Side-chain substitutions in a minibinder against a phage transcriptional regulator

The target is a phage transcriptional regulator from Eubacteriales, or possibly one domain of it. The site considered here is a largely hydrophobic surface formed by helices and adjoining loops, with some polar and charged residues among them.

Target sequence: MKIKLARVKLGLTQKELAKKVGISHVTLSKIEKGNYENLTLRTMLKLAAALKTTVQELFFSDEE

Starting sequence of the 89-residue binder: SEKAEQAVVRIAIQTIKSGGVSRIPKAAPAVVIIYLRQHGKGEKAIAKWHRLMAELARKGPGDKEVLAKLAKVHSELVRLAEEVLKANQ

Predicted starting complex, target first:
Amino acid sequence: MKIKLARVKLGLTQKELAKKVGISHVTLSKIEKGNYENLTLRTMLKLAAALKTTVQELFFSDEE
Amino acid sequence: SEKAEQAVVRIAIQTIKSGGVSRIPKAAPAVVIIYLRQHGKGEKAIAKWHRLMAELARKGPGDKEVLAKLAKVHSELVRLAEEVLKANQ
């Protein structure tokens, strides 16, 4: 859920963030739901950069 | 960059080591598996992890026998990932 929250805070749609990171809208939707089937280390880094935060904040922090 | 990617892997490893199997973020074992696959390592351990995750889904997230086996597989995945990190310093 942290990825969606960060995206919404920046006013980005899933399609806009997916384009910015270079992944499909479907892939981003899966990642936001915790499905990491197609996730790469490069994509994790690109998401953190695009969302102006860290991989730790997006992926490894406690979720509530 | 490869250095930045290795830093992410080290965070995932620490995350696995710091928590119980049922409480760690799902991304932590996923990152370790992704890294191992990118280096062509750990095929047997990765396959076992997938089988145990499927078994846990079928039996329930609190099945203690499956969780104990998952903890052992997580330790193996971490050991392998640490070896790959060291080899690629």

All structures and outcomes described here are computed predictions, not laboratory measurements.

In the starting model, the binder's first helix lies against target residues L41, M44, L45, V55 and F60. Its second helix meets target Y36, L39, L41, M44, F59 and F60, and the loop between the helices also reaches F60. Each step compares a substitution with the baseline, the best design so far, which is initially the starting sequence.

Step 1 is P25→W, in the binder's loop, and the variant shows reduced predicted binding to the target. The proline rests against target F60, whereas the tryptophan makes no lasting contact with the target. Binder V9 also loses target L41, and binder A27 loses target F60. Proline restricts the backbone, so removing it may disturb the way the loop presents the helices. The substitution is not kept.

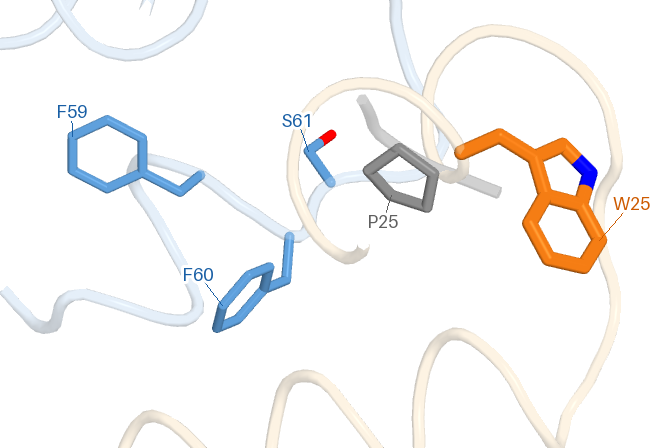
P25→W is shown near target F59, F60 and S61, with the old side chain in gray, the new one in orange and target residues in blue. Dashes in these pictures mark polar contacts in a single prediction; only those that persist from model to model count as bonds in the text.

In step 2, the A28→M variant, altered in the second helix, shows poorer modelled binding. Methionine touches target F60 as alanine does, and binder I34 gains target L41. However, binder V8 and A12 both lose F60, and binder V9 loses L41. The longer side chain probably crowds the first helix away from the phenylalanine ring. Alanine stays.

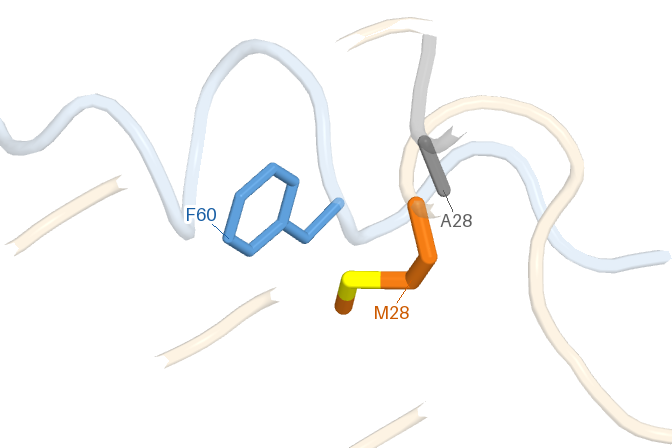
A28→M is shown beside target F60.

If A27→M is applied to the second helix, as in step 3, predicted binding falls sharply. The alanine sits against target Y36, F59 and F60, while the methionine variant cannot be placed on the target with any confidence. A reasonable inference is that the space among these aromatic residues accepts a methyl group but not a long side chain. The baseline is retained.

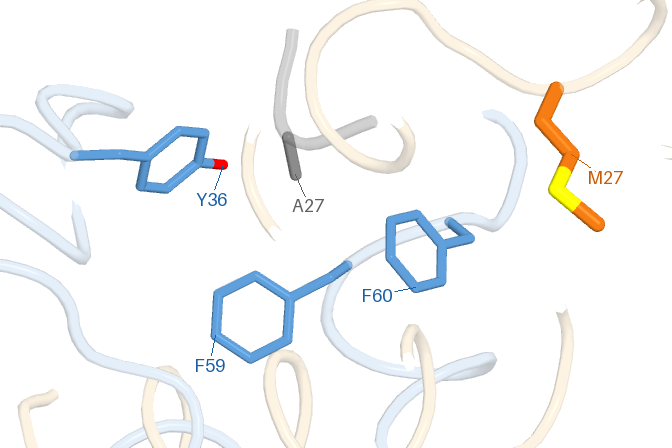
The A27→M variant is laid onto the earlier design's pose, with target Y36, F59 and F60.

Following A4→I in the first helix, in step 4, computed binding is reduced. Both side chains lie against target L45, so the contacts do not explain the loss. Isoleucine branches close to the backbone and suits a helix less well than alanine, which may contribute. The substitution is set aside.

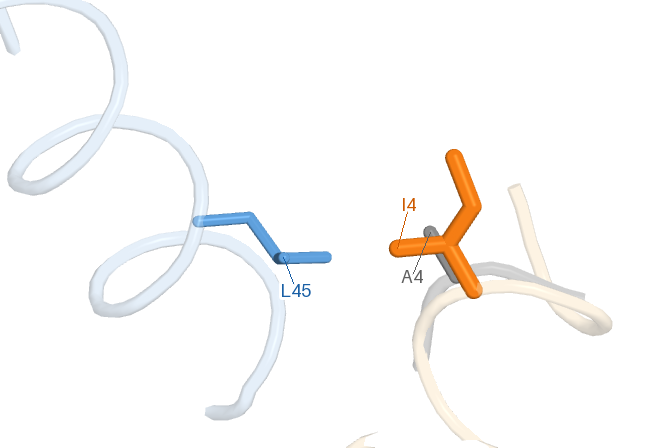
A4→I is shown beside target L45.

Step 5 makes the neighbouring substitution E5→L, and the variant shows weaker predicted binding. The glutamate lies against target L41, and leucine might seem a natural partner for another leucine, yet the variant has no reliable bound arrangement. Glutamate may suit this position because it can offer its methylene groups to the target while leaving its charge in water. The baseline keeps E5.

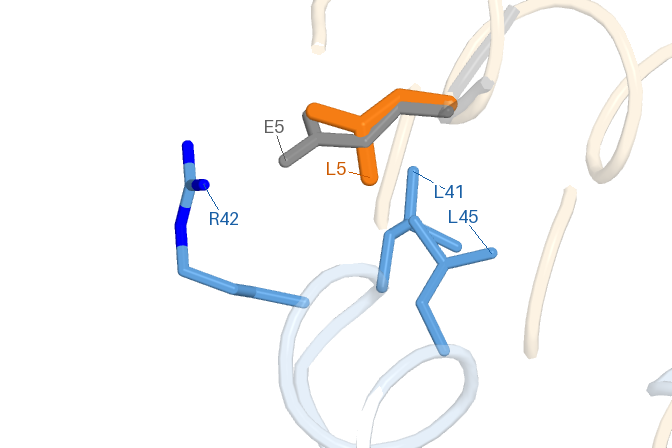
E5→L is shown with target L41, R42 and L45.

In step 6, the loop variant P25→Y shows poorer expected binding. The proline's contact with target F60 disappears, and tyrosine, like tryptophan, finds no stable partner in its place. Neither aromatic ring appears able to replace the compact shape and backbone restraint of proline, which is retained.

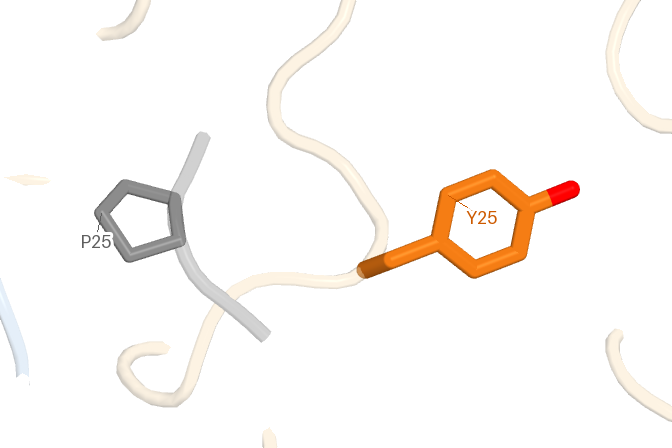
P25→Y is shown with the old binder laid onto the new pose and no target residue near enough to draw.

When G19→K is applied to the loop in step 7, predicted binding goes up. Glycine has no persistent contact with the target, but lysine forms a salt bridge with target D62. Binder K26 also comes to rest on target Y36, although binder V9 loses target L41. The gain plausibly comes from a long, positively charged side chain reaching an acidic residue beside the hydrophobic patch. This variant becomes the baseline.

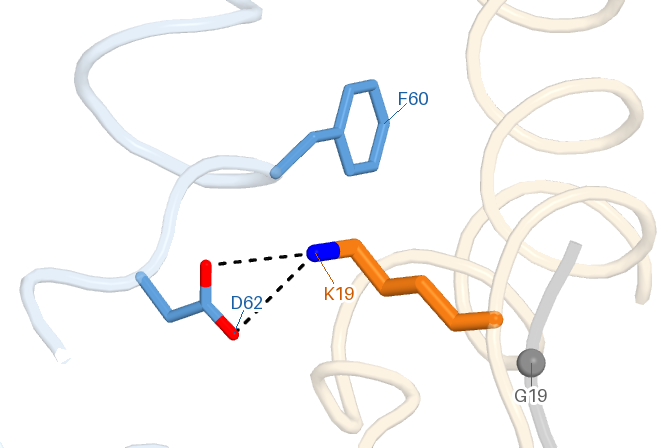
G19→K is shown with target F60 and D62.

Following I11→M in the first helix, in step 8, modelled binding is enhanced. In the baseline, isoleucine touches target Q56 and F60, while methionine touches only F60, so added contacts cannot account for the result. An unbranched, flexible side chain may sit more comfortably between the helix and the ring. M11 is carried forward with K19.

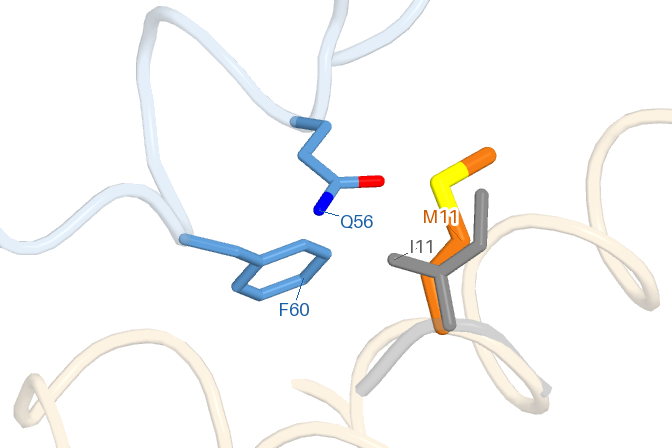
I11→M is shown with target Q56 and F60.

Step 9 is V31→A, in the second helix, and the variant shows improved predicted binding. Valine meets target L41, M44 and F60, and alanine keeps M44 and F60. Around it, binder V8 and Y35 gain contact with target L41, and binder T15 reaches target F60. The smaller residue seems to let both helices settle against the site, illustrating how trimming one side chain can help its neighbours pack. A31 joins K19 and M11 in the baseline.

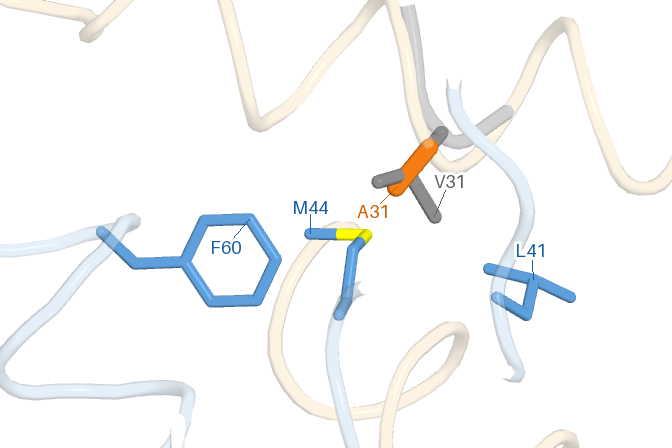
V31→A is shown with target L41, M44 and F60.

In step 10, the first-helix variant A4→K shows essentially unchanged computed binding. Lysine lies against target L45 just as alanine does. Set beside the isoleucine result, this suggests that branching matters more than length here, although the two substitutions are made on different baselines. Alanine is kept.

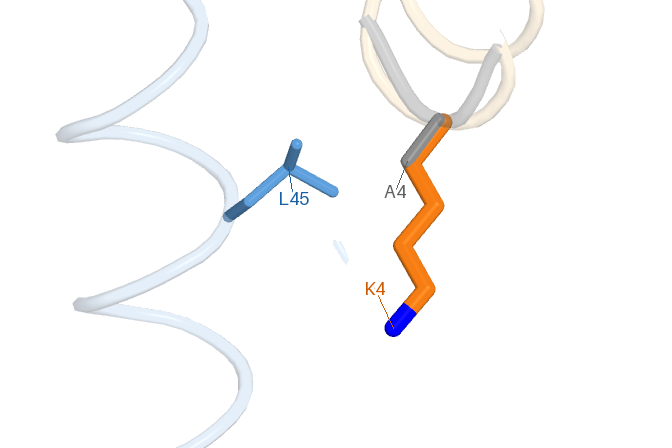
A4→K is shown beside target L45.

If K26→Y is applied at the start of the second helix, as in step 11, expected binding drops steeply. Lysine donates a hydrogen bond to the backbone of target G34 and lies along target Y36. Tyrosine preserves the Y36 contact but not the hydrogen bond. The missing bond alone need not explain so large a loss, and a rigid, bulky ring may simply fit poorly against this target loop. The baseline stands.

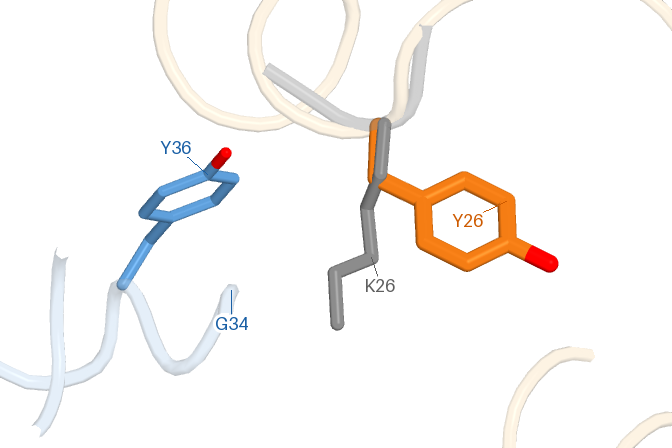
K26→Y is shown with target G34 and Y36.

Following Q38→M, farther along the second helix, predicted binding in step 12 is practically unaltered. Glutamine and methionine both merely graze target L41. The position appears too peripheral for a more hydrophobic side chain to bury much surface, and glutamine remains.

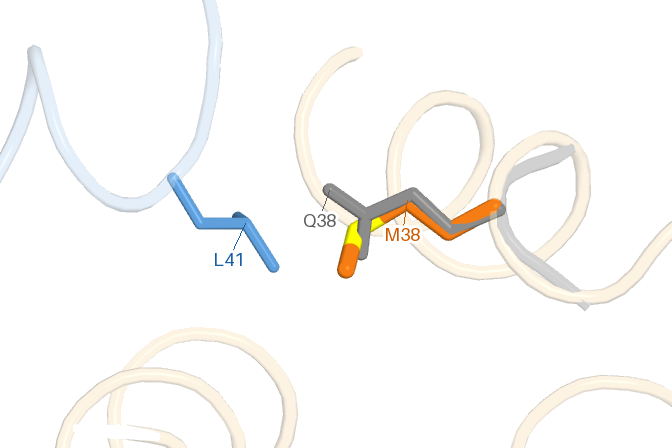
Q38→M is shown near target L41.

Step 13 is K26→S, and the variant shows about the same modelled binding as the baseline. Serine lacks lysine's hydrogen bond to target G34 and only brushes target Y36. Those interactions therefore seem dispensable, and the penalty for tyrosine more likely reflects the ring that is added than the lysine that is removed. The baseline retains K26.

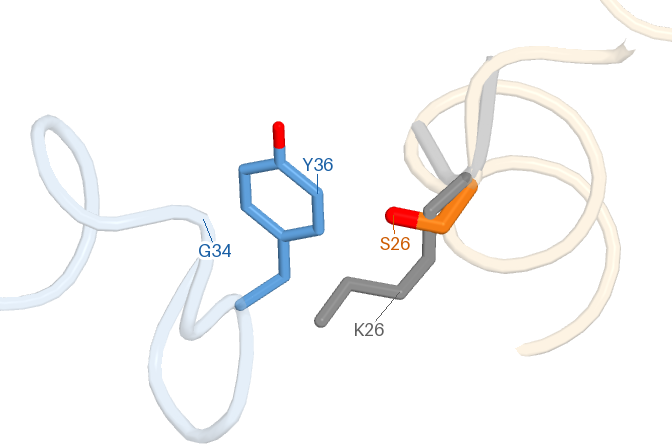
K26→S is shown with target G34 and Y36.

In step 14, the first-helix variant M11→S shows little change in predicted binding. In the current baseline, methionine reaches target V55 as well as F60, while serine touches F60 alone. Contact with target L41 is gained by binder I34 and lost by binder V8. Since a small polar residue does about as well, the gain in step 8 may owe more to removing isoleucine than to methionine's hydrophobic bulk. Methionine stays.

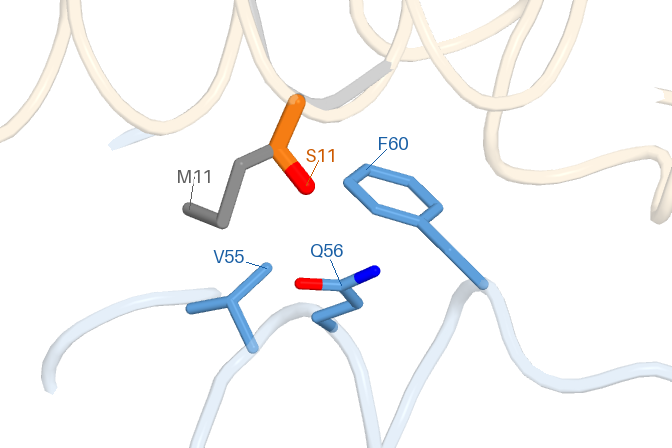
M11→S is shown with target V55, Q56 and F60.

When P25→N is applied to the loop in step 15, computed binding goes down. Asparagine exchanges the proline's packing against target F60 for a hydrogen bond to the backbone of target F59. Meanwhile, binder R23 loses the salt bridge it makes to target D62 in the baseline, and binder K26 loses its hydrogen bond to target G34. As with the aromatic replacements, the likely cost is a less well organized loop, for which the new bond does not compensate. Proline is kept.

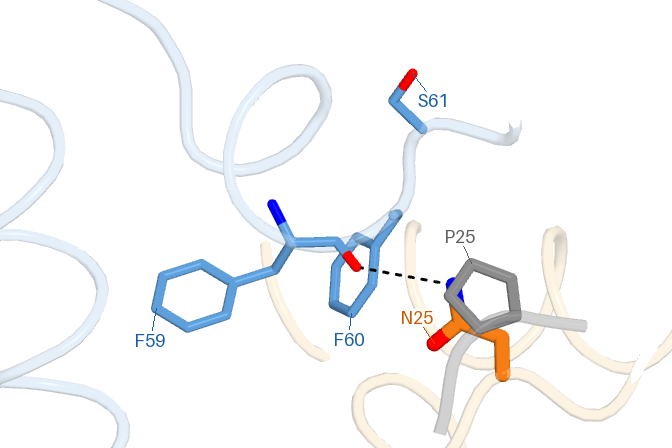
P25→N is shown with target F59, F60 and S61.

Following M11→Q in step 16, expected binding is much the same. Glutamine maintains the contact with target F60 and gives up the one with target V55. Methionine, serine and glutamine differ in size and polarity, but none shares isoleucine's branch at the beta carbon, which supports the inference that shape near the backbone matters here. The baseline is unchanged.

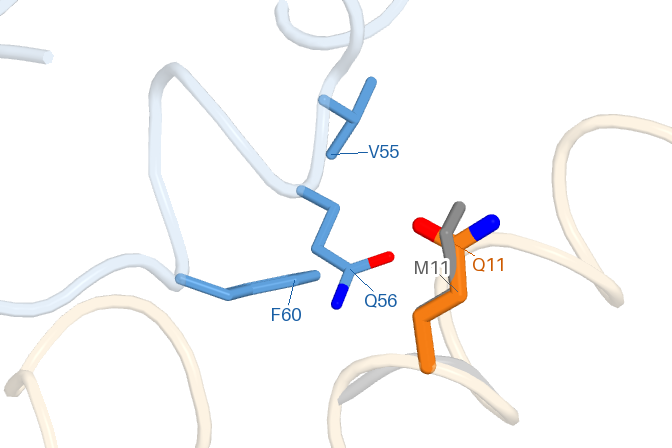
M11→Q is shown with target V55, Q56 and F60.

The best design in the series is G19→K + I11→M + V31→A. Its predicted binding is far better than that of the starting design, and its interface is modelled with confidence.

Final sequence: SEKAEQAVVRMAIQTIKSKGVSRIPKAAPAAVIIYLRQHGKGEKAIAKWHRLMAELARKGPGDKEVLAKLAKVHSELVRLAEEVLKANQ

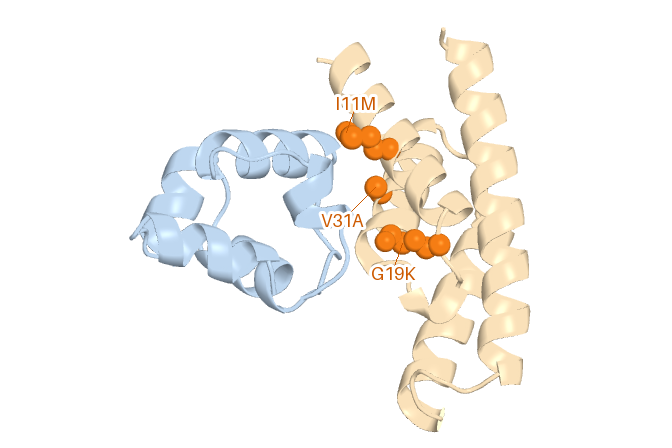
The whole final complex is shown with the target in pale blue, the binder in pale orange and the side chains changed by G19→K + I11→M + V31→A as orange spheres.

For this target, the predictions favor a binder that fits closely around F60 and covers the hydrophobic surface beside it. Binder V8, M11, A12, T15, P25, A27, A28 and A31 surround that phenylalanine. Binder A4, E5, V8, V9 and Y35 cover the region of target L41 and L45, while binder A30 meets target Y36 and binder I34 meets target L39. On the binder's second helix, alanine is preferred to the larger residues tried at positions 27, 28 and 31. In its loop, the models favor proline at 25 and lysine at 19, which joins R23 in pairing with target D62.

Binder position 11 accepts methionine, serine or glutamine, position 4 alanine or lysine, position 26 lysine or serine, and position 38 glutamine or methionine. The predictions argue against isoleucine at 4 or 11, leucine in place of E5, replacement of the loop proline, and added bulk at 28 or 31. They weigh most heavily against methionine at 27 and tyrosine at 26, where the start of the second helix meets the target's aromatic residues.